Client: The target is aminoglycoside N(6')-acetyltransferase type 1 from Verrucomicrobiota.

Target sequence: MDVAYRRAAPGDRDAWIGLRYELWPDCPVERHRLELEQMLRADGIIVFAEVDRMLVGFAEVSIRHDHVEGTRSAPVPYLEGWYVRSGYRGRGIGSGILGYVEEWAIGRGFSELASDTDPDNAVSIRLHAQLGFREVGRSIHFVKPLNRHRA

Starting minibinder: MRGDEELYRRYRRVLDLMQRELERLGRETGLDSVIRRRYRRARRNIRSSREKIEDRDRFERSMAFLLRFFRDYFGDEDFVREVRRRLR

Consultant: Every structure and outcome here is a prediction, and none rests on a measurement.

Client: What does V34R do to the binder?

Consultant: Predicted binding is far weaker. Val34, in the binder's second helix, rests against the target's Trp24 and Cys27, and the arginine design has no reliable placement. A long, charged side chain probably suits this hydrophobic patch poorly, so valine stays.

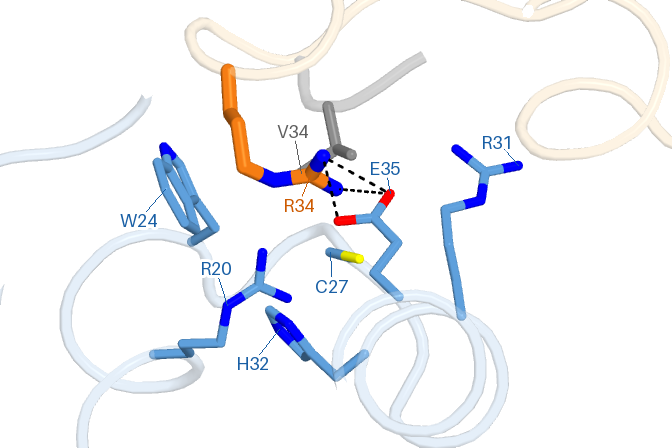
V34R, with the old side chain gray, the new one orange and target residues blue, including Trp24, Cys27 and Arg31. Here and below, any dashes link polar atoms that lie close in one sampled model; the description keeps to bonds found in a majority of the models.

Client: And D32M?

Consultant: It ranks far worse than the baseline, our best design so far. Asp32, in the binder loop before helix 2, touches target Asp26 and Cys27 and forms a salt bridge with Arg31. Methionine cannot supply that charge pairing, and its own contacts are uncertain.

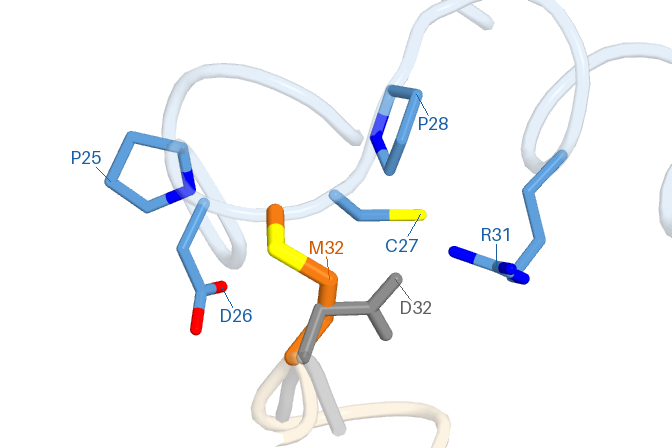
D32M, overlaid on the earlier pose near target Asp26, Cys27 and Arg31.

Client: How does F65L fare?

Consultant: It is expected to reduce affinity sharply. Phe65, in binder helix 3, lies against target Asp66, while the leucine design cannot be placed with confidence. Leucine is also hydrophobic, so the ring's size or flat shape may be what matters.

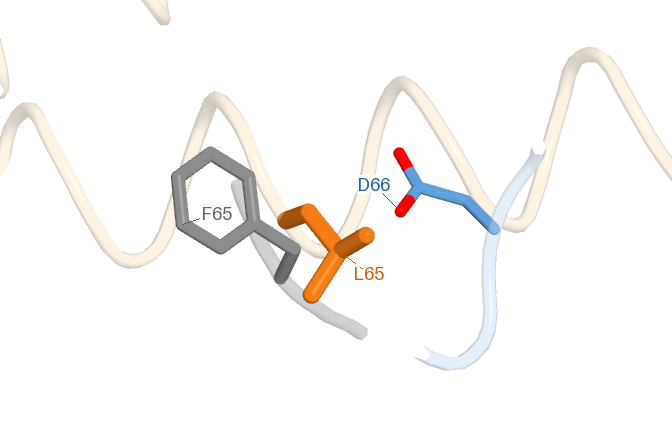
F65L beside target Asp66.

Client: What about R38L+R58I?

Consultant: The pair is computed to be strongly unfavorable. It removes binder Arg38's salt bridge to target Glu35 and binder Arg58's hydrogen bond to target His67. No dependable pose emerges, and neither swap can be blamed alone.

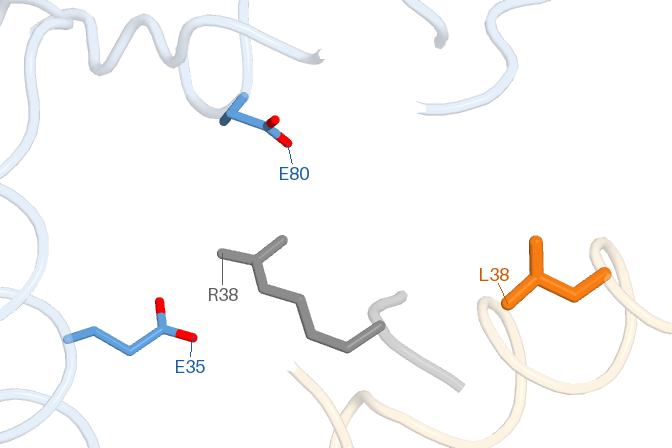
R38L, overlaid on the earlier pose near target Glu35 and Glu80.

Client: What happens with R61I?

Consultant: This design is expected to be a weaker binder. From helix 3, Arg61 leans on target His65 and hydrogen-bonds to its backbone. Isoleucine's side chain cannot donate that bond, a plausible cause, although its position is unresolved.

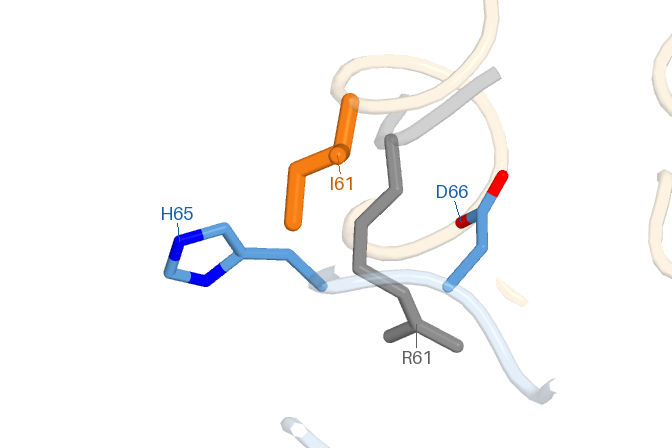
R61I with target His65 and Asp66.

Client: And N45R?

Consultant: Predicted binding is much weaker. Asn45, on binder helix 2, sits against target Asp66 and hydrogen-bonds to it. Arginine could in principle pair with aspartate, yet no convincing complex results, perhaps because the spacing suits a shorter side chain. The starting design remains the baseline.

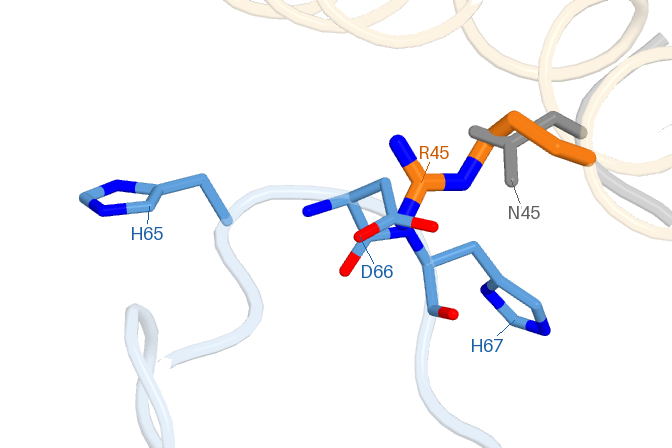
N45R, overlaid on the earlier pose near target His65, Asp66 and His67.

Client: Where does S62N rank?

Consultant: It ranks better and becomes the baseline. Ser62, on binder helix 3, has no consistent target contact, whereas asparagine hydrogen-bonds to the backbone of target His67. Binder Arg58 loses its own bond to that histidine, but the longer amide's new bond seems to outweigh the loss.

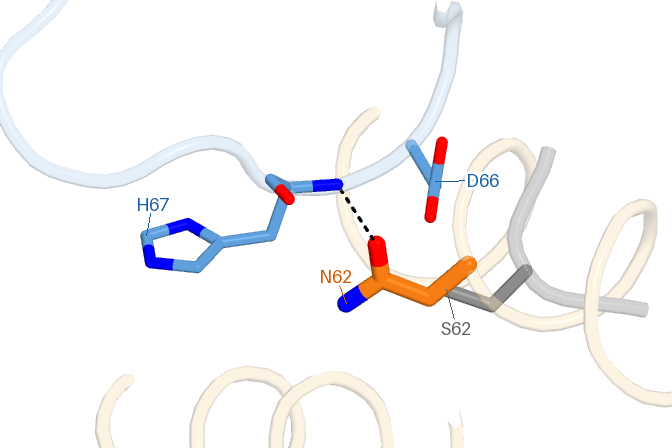
S62N with target Asp66 and His67.

Client: What does D32T do?

Consultant: It is expected to reduce affinity greatly, and the binding arrangement becomes uncertain. Threonine is small and polar but neutral, which suggests that polarity alone cannot replace binder Asp32's salt bridge to target Arg31.

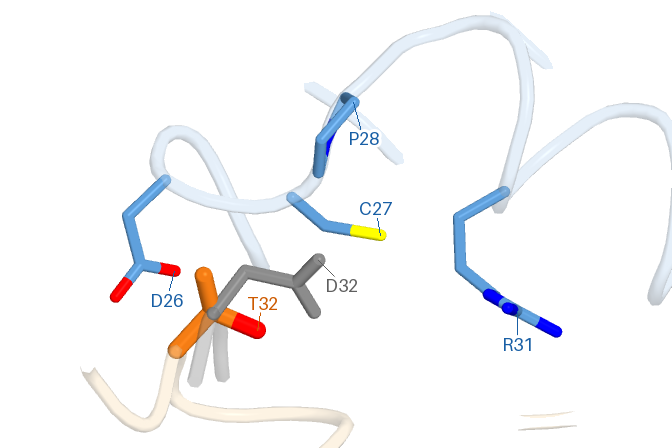
D32T among target Asp26, Cys27, Pro28 and Arg31.

Client: How about S48F?

Consultant: That swap is computed to be unfavorable. Serine and phenylalanine both touch target His67 from binder helix 2, but with the ring present, binder Asn45 no longer nestles against target Asp66. The added bulk may disturb the neighboring fit without gaining a new partner.

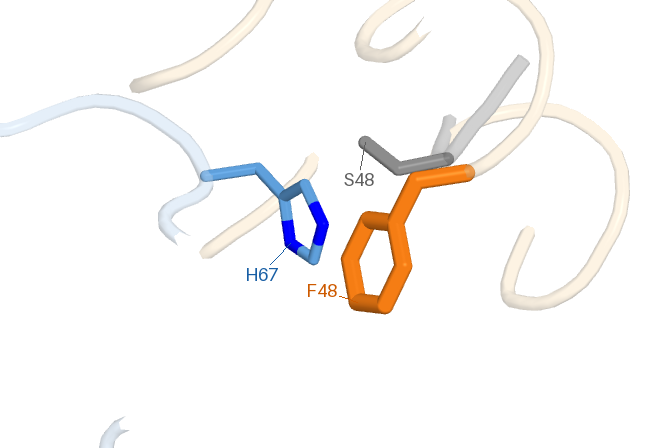
S48F beside target His67.

Client: And V34Y+R58T?

Consultant: The design ranks far worse, with no trustworthy pose. In the baseline, binder Val34 fits against target Trp24, Cys27 and Arg31, while binder Arg58 only grazes target His67. Crowding by tyrosine is a reasonable suspicion, but the two effects are not separated.

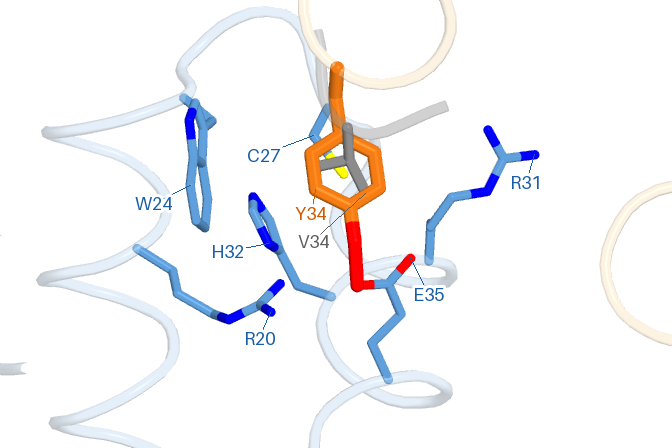
V34Y with target residues including Trp24, Cys27 and Arg31.

Client: What comes of D32E+N45G?

Consultant: Predicted binding is far weaker, and the new contacts are unclear. Glutamate keeps the charge facing target Arg31 but lengthens the side chain. Glycine removes the amide facing target Asp66 and may loosen binder helix 2. Either swap, or both, could be responsible.

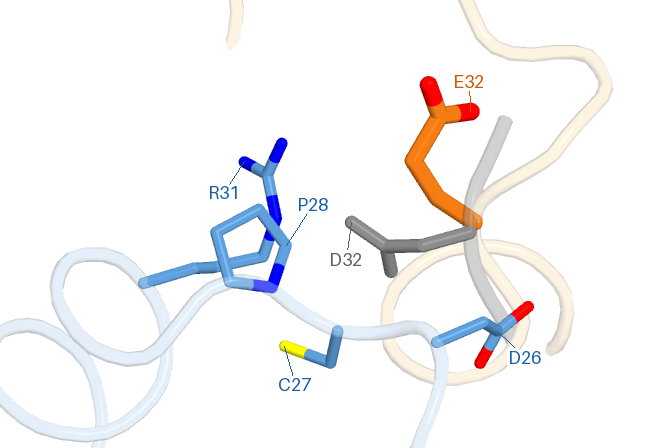
D32E, overlaid on the earlier pose near target Asp26, Cys27 and Arg31.

Client: What about R37S?

Consultant: It is expected to give a weaker binder. Arg37, on helix 2, forms salt bridges with target Glu80 and Asp116 and hydrogen-bonds to the Glu80 backbone. Serine keeps no lasting contact. That network apparently outweighs any repulsion from nearby target Arg64, and the baseline still carries only S62N.

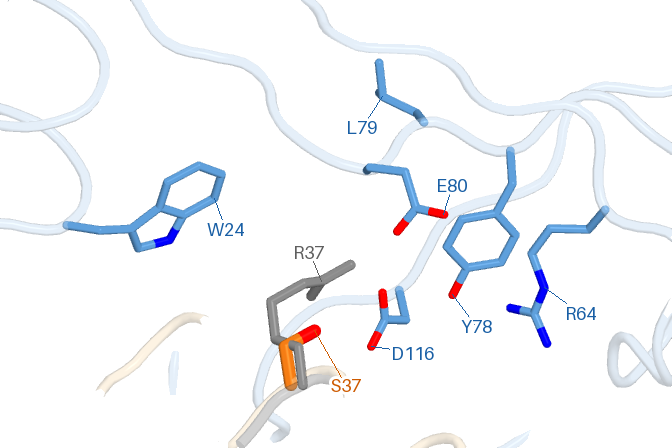
R37S with target residues including Arg64, Glu80 and Asp116.

Client: How does I35L+R38Y do?

Consultant: The pair is expected to enhance affinity, and both helix 2 swaps join the baseline. Leu35 touches target Arg31, as isoleucine does. Tyr38 replaces the salt bridge to target Glu35 with a hydrogen bond and close packing, while binder Tyr73 loses its bond to that glutamate. Removing a positive charge near target Arg20 may help, though neither swap earns the credit alone.

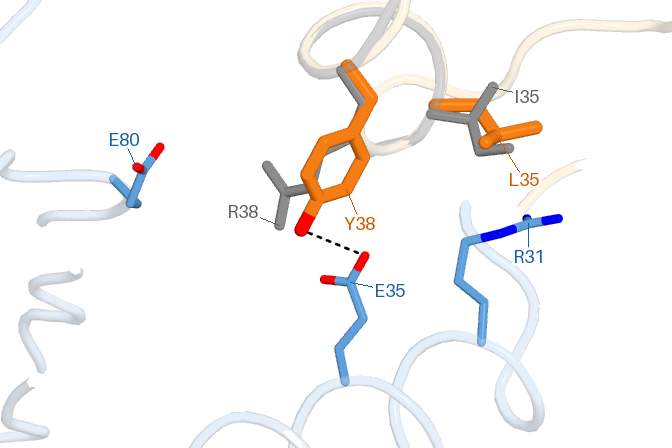
I35L+R38Y with target Arg31, Glu35 and Glu80.

Client: And D32L+S33N?

Consultant: Together they are computed to be highly unfavorable, leaving no credible pose. Leucine gives up the salt bridge to target Arg31. Binder Ser33 touches target Trp24 and hydrogen-bonds to target Asp26 through both backbone and side chain, a snug arrangement that asparagine may upset. Their separate costs are unknown.

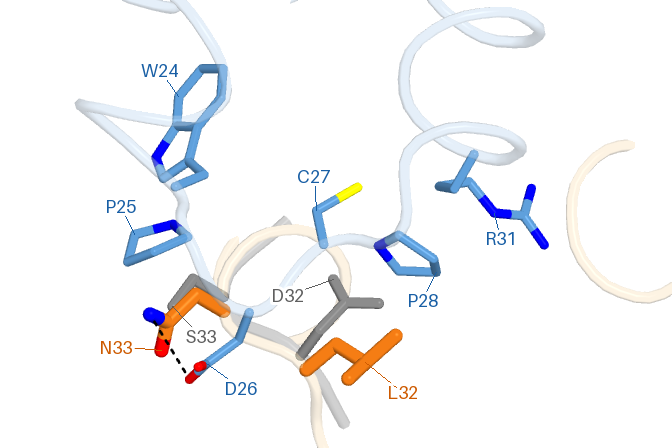
D32L+S33N with target residues including Trp24, Asp26 and Arg31.

Client: What is the effect of F65K?

Consultant: It ranks far worse. Lysine might seem a natural partner for target Asp66, but the design finds no well-defined placement. Since leucine also fares badly here, the binder probably benefits from the broad aromatic face of Phe65.

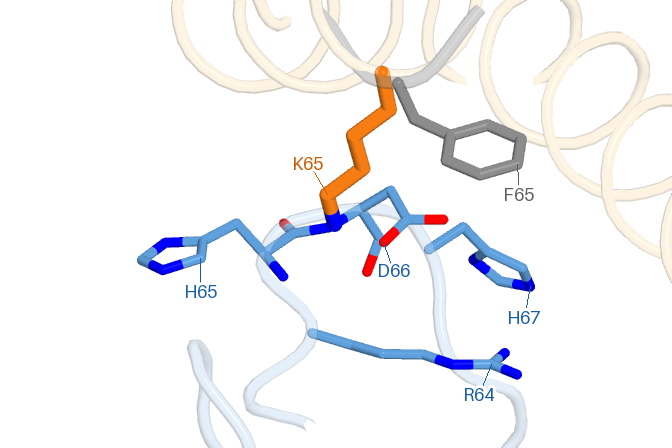
F65K, overlaid on the earlier pose near target Arg64, His65, Asp66 and His67.

Client: And R37W?

Consultant: Predicted binding is much weaker. Binder Arg37 by now also touches target Trp24, alongside its salt bridges to Glu80 and Asp116. Tryptophan's placement is doubtful. Like serine it lacks the charge, and its rigid bulk may be a further handicap.

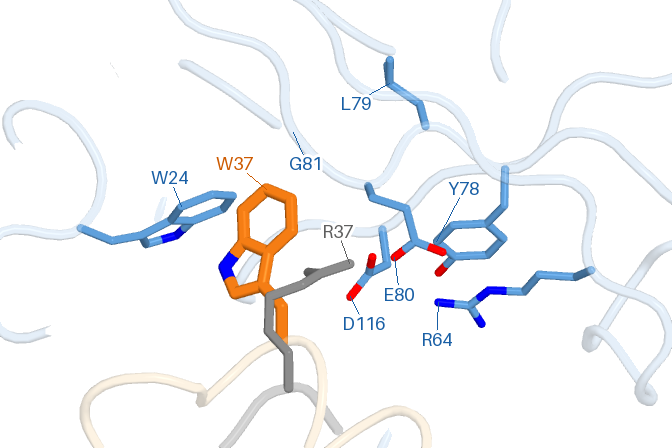
R37W with target residues including Trp24, Glu80 and Asp116.

Client: What does R58L do?

Consultant: This design is expected to be a stronger binder and becomes the baseline. Arg58, on helix 3, no longer holds a steady target contact, whereas leucine settles against target His67. A compact hydrophobic side chain seems more useful here once binder Asn62 supplies a hydrogen bond to that histidine.

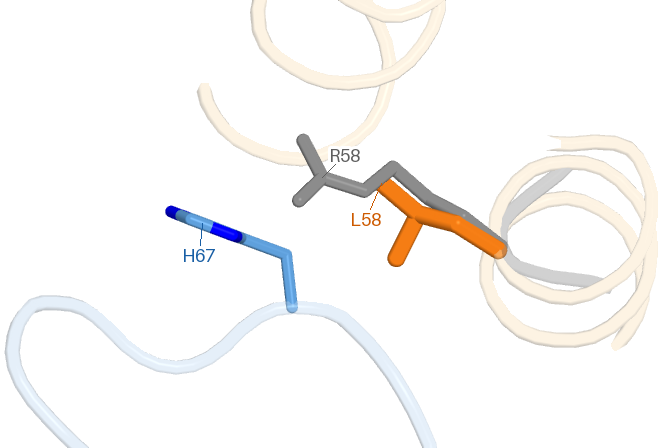
R58L beside target His67.

Client: Which design is best overall?

Consultant: The one carrying I35L+R38Y+R58L+S62N, which ranks far better than the start and has a confidently predicted interface. In it, binder Tyr73 again hydrogen-bonds to target Glu35, and binder Arg41 forms a salt bridge with target Asp66.

Final sequence: MRGDEELYRRYRRVLDLMQRELERLGRETGLDSVLRRYYRRARRNIRSSREKIEDRDLFERNMAFLLRFFRDYFGDEDFVREVRRRLR

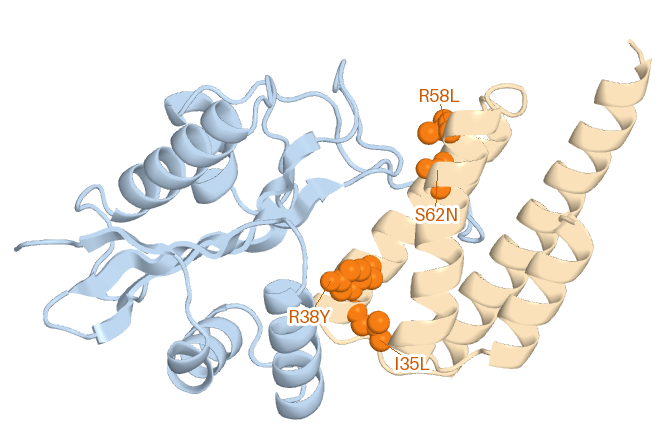
The final complex, with the target pale blue, the binder pale orange and the I35L+R38Y+R58L+S62N side chains as orange spheres.

Client: So what does this target want from a binder?

Consultant: The predictions favor compact binder residues against the target's stretch from Trp24 to Arg31: an acidic Asp32, a hydrogen-bonding Ser33 and a hydrophobic Val34. They favor a long, positive Arg37 for target Glu80 and Asp116, and, as a pair, Leu35 and Tyr38 against target Arg31 and Glu35.

Along the target's loop from His65 to His67, they favor hydrogen bonds from binder Asn45, Arg61 and Asn62, with packing from a small Ser48, an aliphatic Leu58 and an aromatic Phe65. They argue against neutralizing binder positions 32, 37 or 61, adding bulk at 34, 45 or 48, and removing the ring at 65. They also discourage adding a positive charge merely because target Asp66 is close, since shape and reach appear to matter as well.